Engineer: The target is an LXG domain-containing protein from Anaerococcus: MGIIYYKDKFRESFMKDFKYENNRIKEIDKLLVEARDALGVLQRATKRVGKASDYSLTGLVGRNIVGDFLRSNKNNSINKAIDRSQDVLLSLHSNLLTFDPKLASIIDLPYKLSQFSSPRNPISDMKLRIDMRKKKLDIQKSEKKLITLIKRLSKERSKEINKIKKSIELKAFED

The starting design is a 65-residue minibinder: MSDDDLREIFWIAETLIEAGDPGSMSHLRLLLRVLSAYPDNPDARRSVDKIEVALAALDRAERRA

Folding the sequences together gives this model.
Amino acid sequence: MGIIYYKDKFRESFMKDFKYENNRIKEIDKLLVEARDALGVLQRATKRVGKASDYSLTGLVGRNIVGDFLRSNKNNSINKAIDRSQDVLLSLHSNLLTFDPKLASIIDLPYKLSQFSSPRNPISDMKLRIDMRKKKLDIQKSEKKLITLIKRLSKERSKEINKIKKSIELKAFED
Amino acid sequence: MSDDDLREIFWIAETLIEAGDPGSMSHLRLLLRVLSAYPDNPDARRSVDKIEVALAALDRAERRA
Repeated sequence: MGIIYYKDKFRESFMKDFKYENNRIKEIDKLLVEARDALGVLQRATKRVGKASDYSLTGLVGRNIVGDFLRSNKNNSINKAIDRSQDVLLSLHSNLLTFDPKLASIIDLPYKLSQFSSPRNPISDMKLRIDMRKKKLDIQKSEKKLITLIKRLSKERSKEINKIKKSIELKAFED
Repeated sequence: MSDDDLREIFWIAETLIEAGDPGSMSHLRLLLRVLSAYPDNPDARRSVDKIEVALAALDRAERRA
């Protein structure tokens, strides 16, 4: 008698609502993982650009610093980090557009993480240093946008949990 | 209730436990009653055990406040 009563509380239409809200939370969790991974990628890219900028400042006196930097493994590593950063931001932006376009707008994409190119003359050394510092600041701006997005996704997750809790409460009162 | 439906109930029970919100205790108690109706399902028994542990922990936390 009592066991049958409890089995009836979770009828098909009530379970449909649970499955829908559970799926929304699972989608938000996937986006949170992707956003945190993207933040890690950008933070590592910022460190690489900052480290390379420090080498340029401490400089090898009497050398063609610009030419050496562009031919070095450090420049290749920096450009790969910038490309990876762009790739993760584009992927995240695409997935956010599918889930909620308003959330996609938080992360100002896909516009401005261009690679460093080879300058042709020594006067470019100062410009390279300025460009590296500006690139670091641009990446850090995107990091701040990702942090805002993560906070917003966490807030949306809490809203979905509250919907499930209200659904459980409503069912308890109706029975 | 299908096994798929029970699995969704297990999932939300775990989600509420992870949140650790004392405001979820009444919701966890209701889910506990539902899952207790399926004693032959090993996953339901495991979920009941987890909910009971979580309710005890949340109850202790409320008493200290």

Analyst: Every structure and every shift in binding here is a prediction, not a measurement.

Engineer: Is changing the binder's tryptophan 11 to valine an upgrade or a downgrade?

Analyst: A large predicted downgrade. Trp11, in the first helix, rests against the target's Asn22, Ile25 and Lys26. With valine, the binder has no reliable placement, probably because so small a side chain cannot cover the same surface. The starting design remains the template, the basis for further changes.

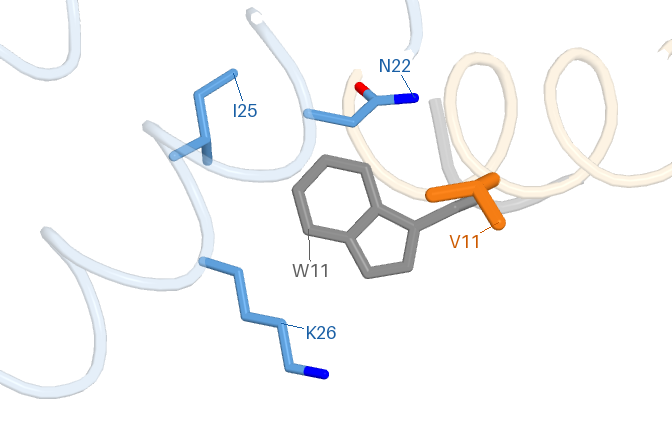
Tryptophan 11 to valine, with the old side chain gray, the new one orange, and target residues Asn22, Ile25 and Lys26 blue. Only one of the repeated predictions is pictured each time, with dashes for its possible hydrogen bonds; the description keeps to bonds found in a majority of the models.

Engineer: Is binding up, down or flat after changing glutamate 8 to asparagine?

Analyst: Far down, in the prediction. Glu8, in the first helix, lies against the target's Lys19, hydrogen-bonds to Asn22 through both backbone and side chain, and forms a salt bridge with Lys26. Asparagine is shorter and neutral, which may explain why no convincing complex emerges.

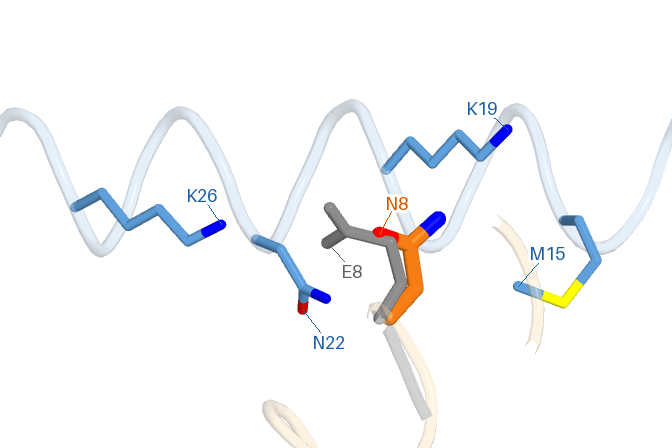
Glutamate 8 to asparagine, overlaid on the template's pose beside target Met15, Lys19, Asn22 and Lys26.

Engineer: With serine 24 to arginine, does the design retain, exceed or fall short of the template's binding?

Analyst: It is predicted to fall far short. Ser24, in the second helix, hydrogen-bonds to the target's Lys165. With arginine, the binder's position becomes uncertain. A long, positive side chain plausibly crowds and repels that lysine.

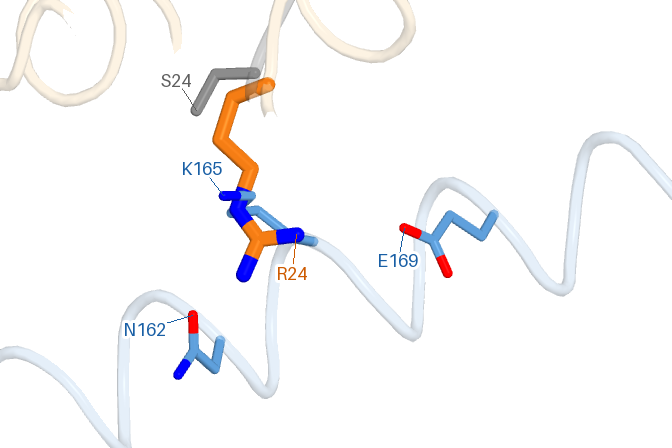
Serine 24 to arginine, overlaid on the template's pose beside target Asn162, Lys165 and Glu169.

Engineer: Is binding lost with serine 24 to asparagine?

Analyst: No, predicted binding improves. Asn24 keeps the hydrogen bond to the target's Lys165, and its neutral amide may meet the lysine at a better distance. The contacts don't fully explain the gain, since the binder's Asp21 loses its salt bridge to that lysine and its Thr15 eases off target Ile161. This design becomes the template.

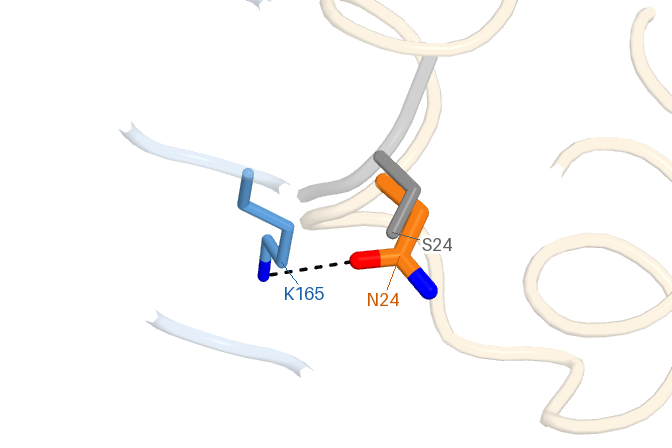
Serine 24 to asparagine, shown with target Lys165.

Engineer: Does glutamate 8 to aspartate weaken or strengthen binding?

Analyst: It weakens predicted binding greatly, leaving no dependable bound arrangement. Aspartate keeps the charge but is a carbon shorter. Taken with the asparagine result, this suggests that position 8 needs glutamate's reach to engage the target's Asn22 and Lys26.

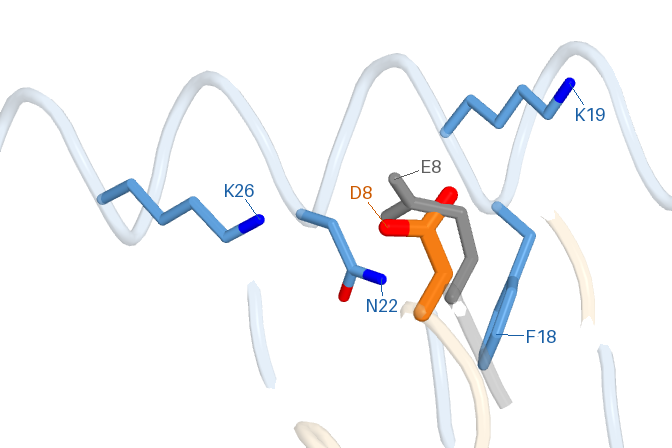
Glutamate 8 to aspartate, shown with target Phe18, Lys19, Asn22 and Lys26.

Engineer: Is tryptophan 11 to aspartate an upgrade or a downgrade?

Analyst: A downgrade, as modelled. Asp11 forms a salt bridge with the target's Lys26, but the binder's Glu8 loses its own, and the ring's packing against target Asn22, Ile25 and Lys26 disappears. The binder's Thr15 regains contact with target Ile161, apparently too little to compensate. Trp11 stays.

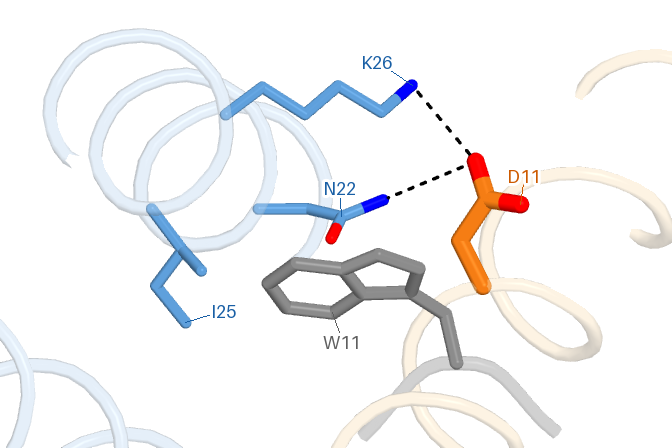
Tryptophan 11 to aspartate, shown with target Asn22, Ile25 and Lys26.

Engineer: Up, down or flat after threonine 15 to valine?

Analyst: Predicted binding is up. In the template, Thr15 of the first helix only grazes the target's Arg157 and Ile161, whereas Val15 settles against Ile161. Valine has a similar shape with a methyl in place of the hydroxyl, which likely suits that nonpolar neighbor. The template now carries Val15 and Asn24.

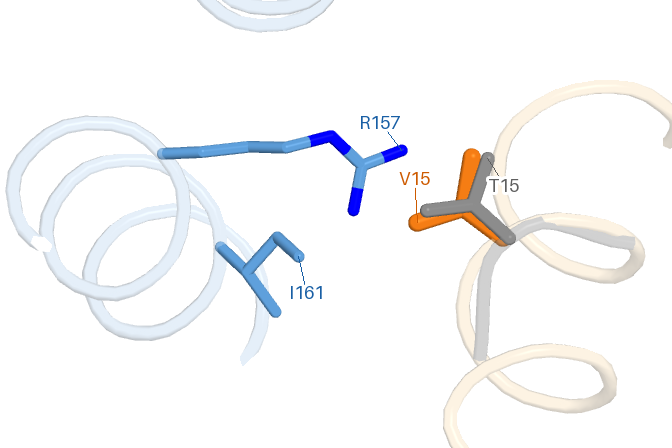
Threonine 15 to valine, shown with target Arg157 and Ile161.

Engineer: Does isoleucine 12 to histidine retain, exceed or fall short of that template's binding?

Analyst: It falls far short in the prediction. Ile12, in the first helix, sits against the target's Phe18 and Ile164. Histidine keeps those contacts and adds a hydrogen bond to target Asn22, while the binder's Leu30 picks up target Glu169. However, the binder's Ile9 and Leu16 come away from target Phe173 and Lys165 respectively, and its His27 loses a hydrogen bond to Glu169. Burying a polar ring in a greasy site probably costs more than the new bond returns.

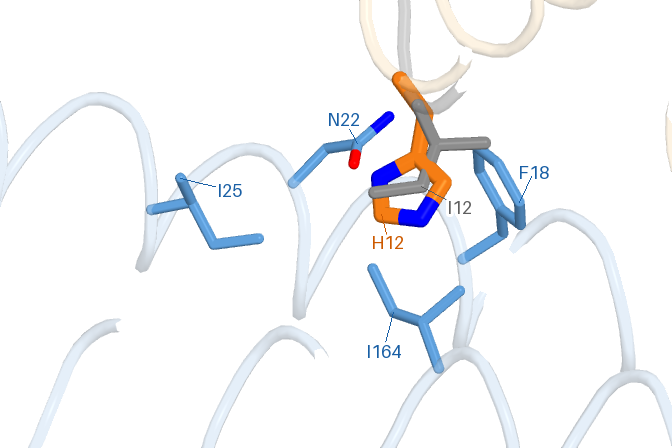
Isoleucine 12 to histidine, shown with target Phe18, Asn22, Ile25 and Ile164.

Engineer: Is binding lost with leucine 16 to glutamine?

Analyst: Yes, computed binding declines sharply. Leu16, in the first helix, leans on the target's Lys165, presumably along the hydrocarbon part of the lysine. The glutamine design has no well-defined docking, which suggests that a polar amide is a poor substitute.

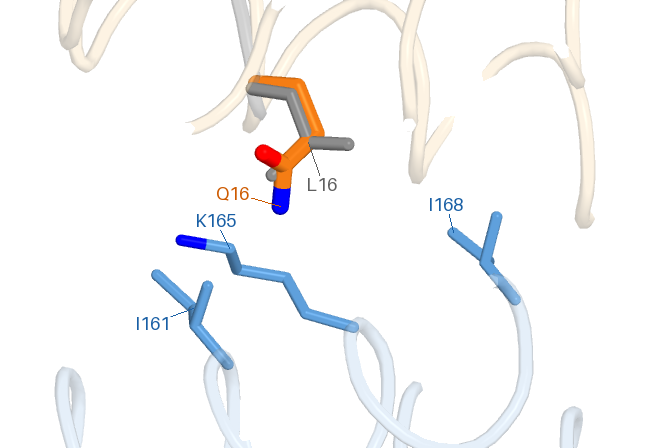
Leucine 16 to glutamine, overlaid on the template's pose beside target Ile161, Lys165 and Ile168.

Engineer: Does tryptophan 11 to asparagine weaken or strengthen binding?

Analyst: It weakens modelled binding a great deal. Asn11 merely brushes the target's Asn22 and no longer covers Ile25 or Lys26. The binder's Glu8 also loses its salt bridge, and its Ile9 and Val34 leave target Phe173. The large ring may therefore help to steady contacts beyond its own.

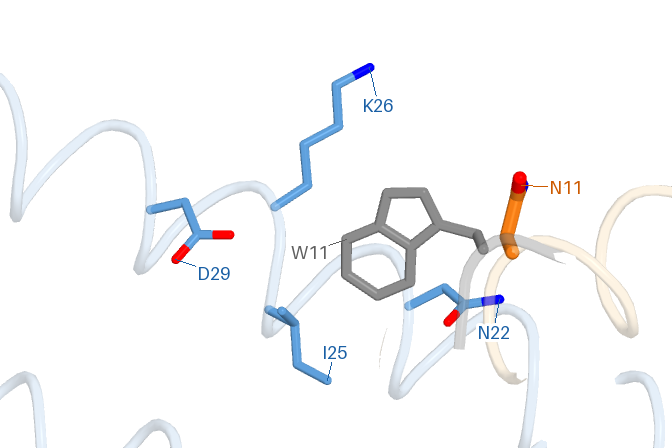
Tryptophan 11 to asparagine, shown with target Asn22, Ile25, Lys26 and Asp29.

Engineer: With Val15 now in the template, is tryptophan 11 to aspartate an upgrade or a downgrade?

Analyst: A large predicted downgrade. Asp11 again pairs with the target's Lys26 while the binder's Glu8 loses that pairing, and here its Ile9 and Val34 also lose target Phe173. Moving a salt bridge between residues seems no replacement for tryptophan's broad surface.

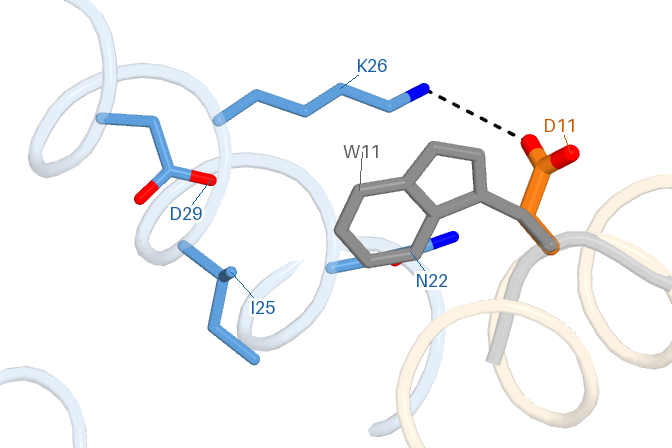
Tryptophan 11 to aspartate, shown with target Asn22, Ile25, Lys26 and Asp29.

Engineer: Is binding up, down or flat after histidine 27 to glutamine?

Analyst: Steeply down, as computed. His27, in the second helix, fits against the target's Lys165, Ile168 and Glu169 and hydrogen-bonds to Glu169. Glutamine can form hydrogen bonds too, yet gives no trustworthy complex, so the compact, flat ring may matter.

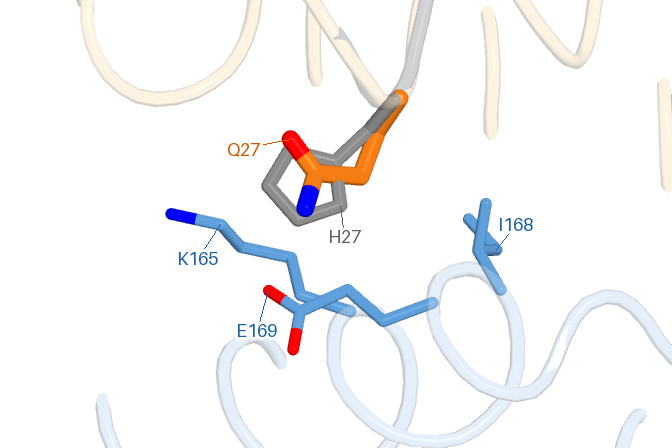
Histidine 27 to glutamine, overlaid on the template's pose beside target Lys165, Ile168 and Glu169.

Engineer: Does arginine 33 to lysine retain, exceed or fall short of the template's binding?

Analyst: It is expected to retain it. Arg33, in the second helix, forms a salt bridge with the target's Glu174, while Lys33 finds no lasting partner. That bridge therefore seems to contribute little. With no clear gain, the template keeps arginine.

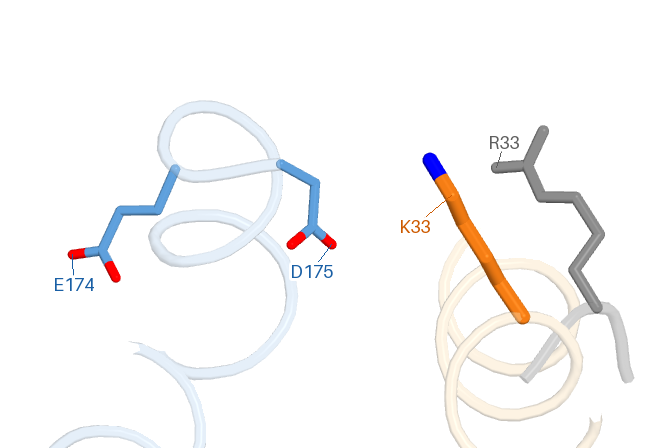
Arginine 33 to lysine, shown with target Glu174 and Asp175.

Engineer: Is binding lost with histidine 27 to tryptophan?

Analyst: Yes, predicted binding drops heavily, and it is unclear where the binder would sit. Tryptophan may be too bulky for histidine's place against the target's Lys165, Ile168 and Glu169, or unable to reproduce its hydrogen bond. An aromatic ring alone appears insufficient.

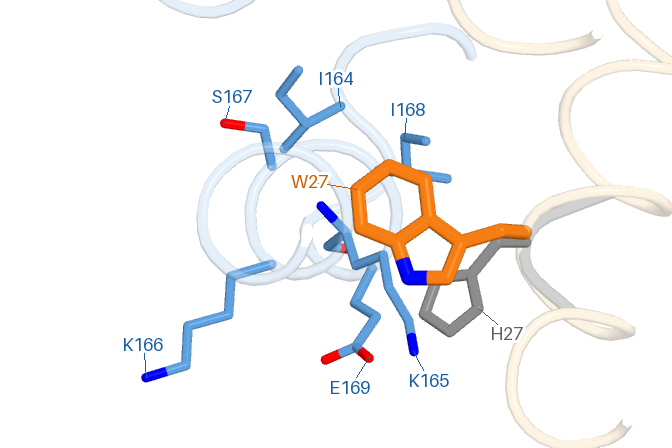
Histidine 27 to tryptophan, overlaid on the template's pose beside target residues Ile164 through Glu169.

Engineer: Does aspartate 4 to serine weaken or strengthen binding?

Analyst: Neither; predicted binding is about steady. Both residues, early in the first helix, only skim the target's Lys19. The binder's Ile9 and Val34 lose contact with target Phe173 at little apparent cost, so that loss alone is unlikely to explain the declines at position 11. Asp4 stays.

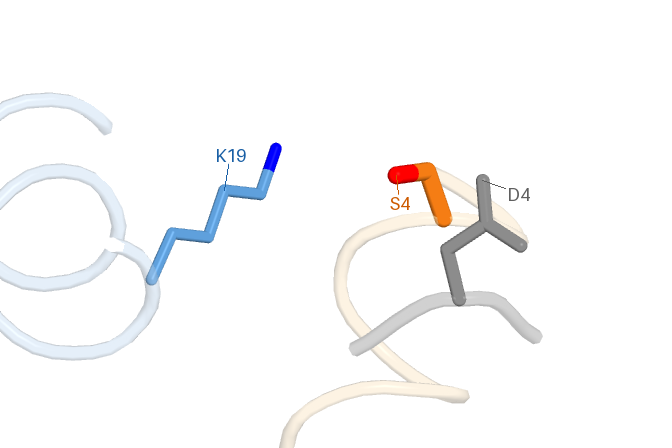
Aspartate 4 to serine, shown with target Lys19.

Engineer: Is leucine 16 to glutamate an upgrade or a downgrade?

Analyst: A large downgrade in the prediction. Glutamate could in principle pair with the target's Lys165, which leucine rests against, but no credible bound structure results. As with glutamine, the likely reason is that this position needs nonpolar contact, even beside a charged residue.

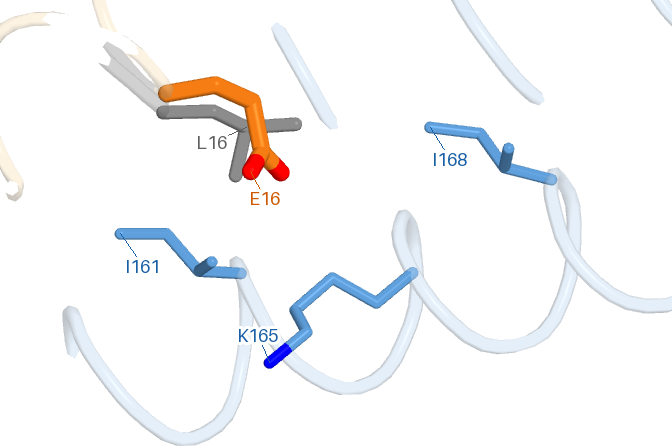
Leucine 16 to glutamate, overlaid on the template's pose beside target Ile161, Lys165 and Ile168.

Engineer: Up, down or flat after isoleucine 12 to phenylalanine?

Analyst: Up, as modelled. Phe12 keeps isoleucine's contacts with the target's Phe18 and Ile164 and extends to Ile25, Ile161, Lys165 and Ile168. The larger nonpolar ring appears to fill this site more completely. The binder's Asp4 also gains a salt bridge with target Lys19 and its Ile9 reaches target Phe18, though its His27 gives up target Ile168. Phe12 joins the template.

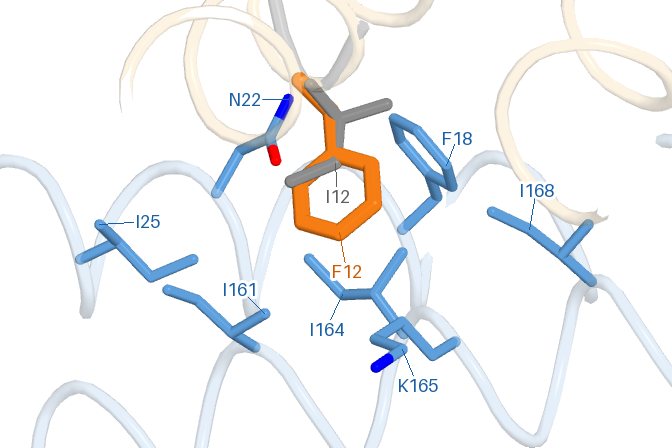
Isoleucine 12 to phenylalanine, shown with target Phe18, Asn22, Ile25, Ile161, Ile164, Lys165 and Ile168.

Engineer: Which design comes out best overall?

Analyst: The one combining serine 24 to asparagine, threonine 15 to valine and isoleucine 12 to phenylalanine. It is predicted to bind far better than the start, with a confidently modelled interface.

Its sequence is: MSDDDLREIFWFAEVLIEAGDPGNMSHLRLLLRVLSAYPDNPDARRSVDKIEVALAALDRAERRA

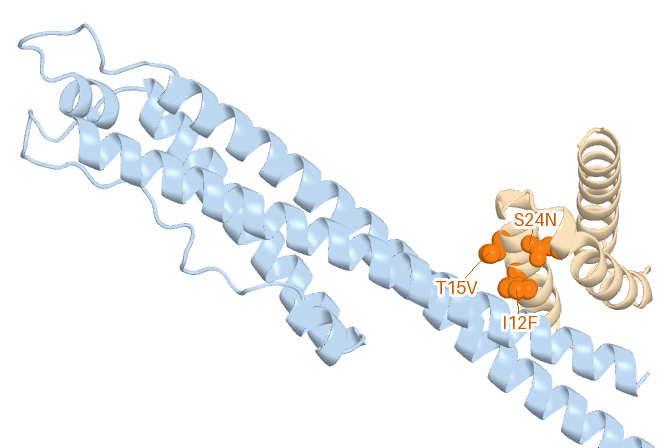
The whole final complex, with the target pale blue, the binder pale orange, and the side chains that differ from the start as orange spheres.

Engineer: What does this target want from a binder?

Analyst: The predictions favor a nonpolar core on the binder's first helix. Phenylalanine at 12 spans the target's helical surface from Phe18 and Ile25 to Ile161, Ile164 and Ile168. Beside it, tryptophan at 11 covers target Asn22, Ile25 and Lys26, valine at 15 meets Ile161, and leucine at 16 lies against Lys165. The binder's Ile9, Leu30 and Leu31 extend the packing, though no change tests them.

Around that core, they favor polar side chains of particular lengths and shapes: glutamate at 8 for the target's Asn22 and Lys26, asparagine at 24 for Lys165, and histidine at 27 for Glu169. Binder positions 4 and 33 look more forgiving, on the evidence of one change each.

They disfavor shrinking the side chain at 11, shortening it at 8, putting polar groups at 12 or 16, placing arginine at 24, and replacing His27 with glutamine or tryptophan. In these designs, a new hydrogen bond or salt bridge does not make up for lost nonpolar packing in predicted binding.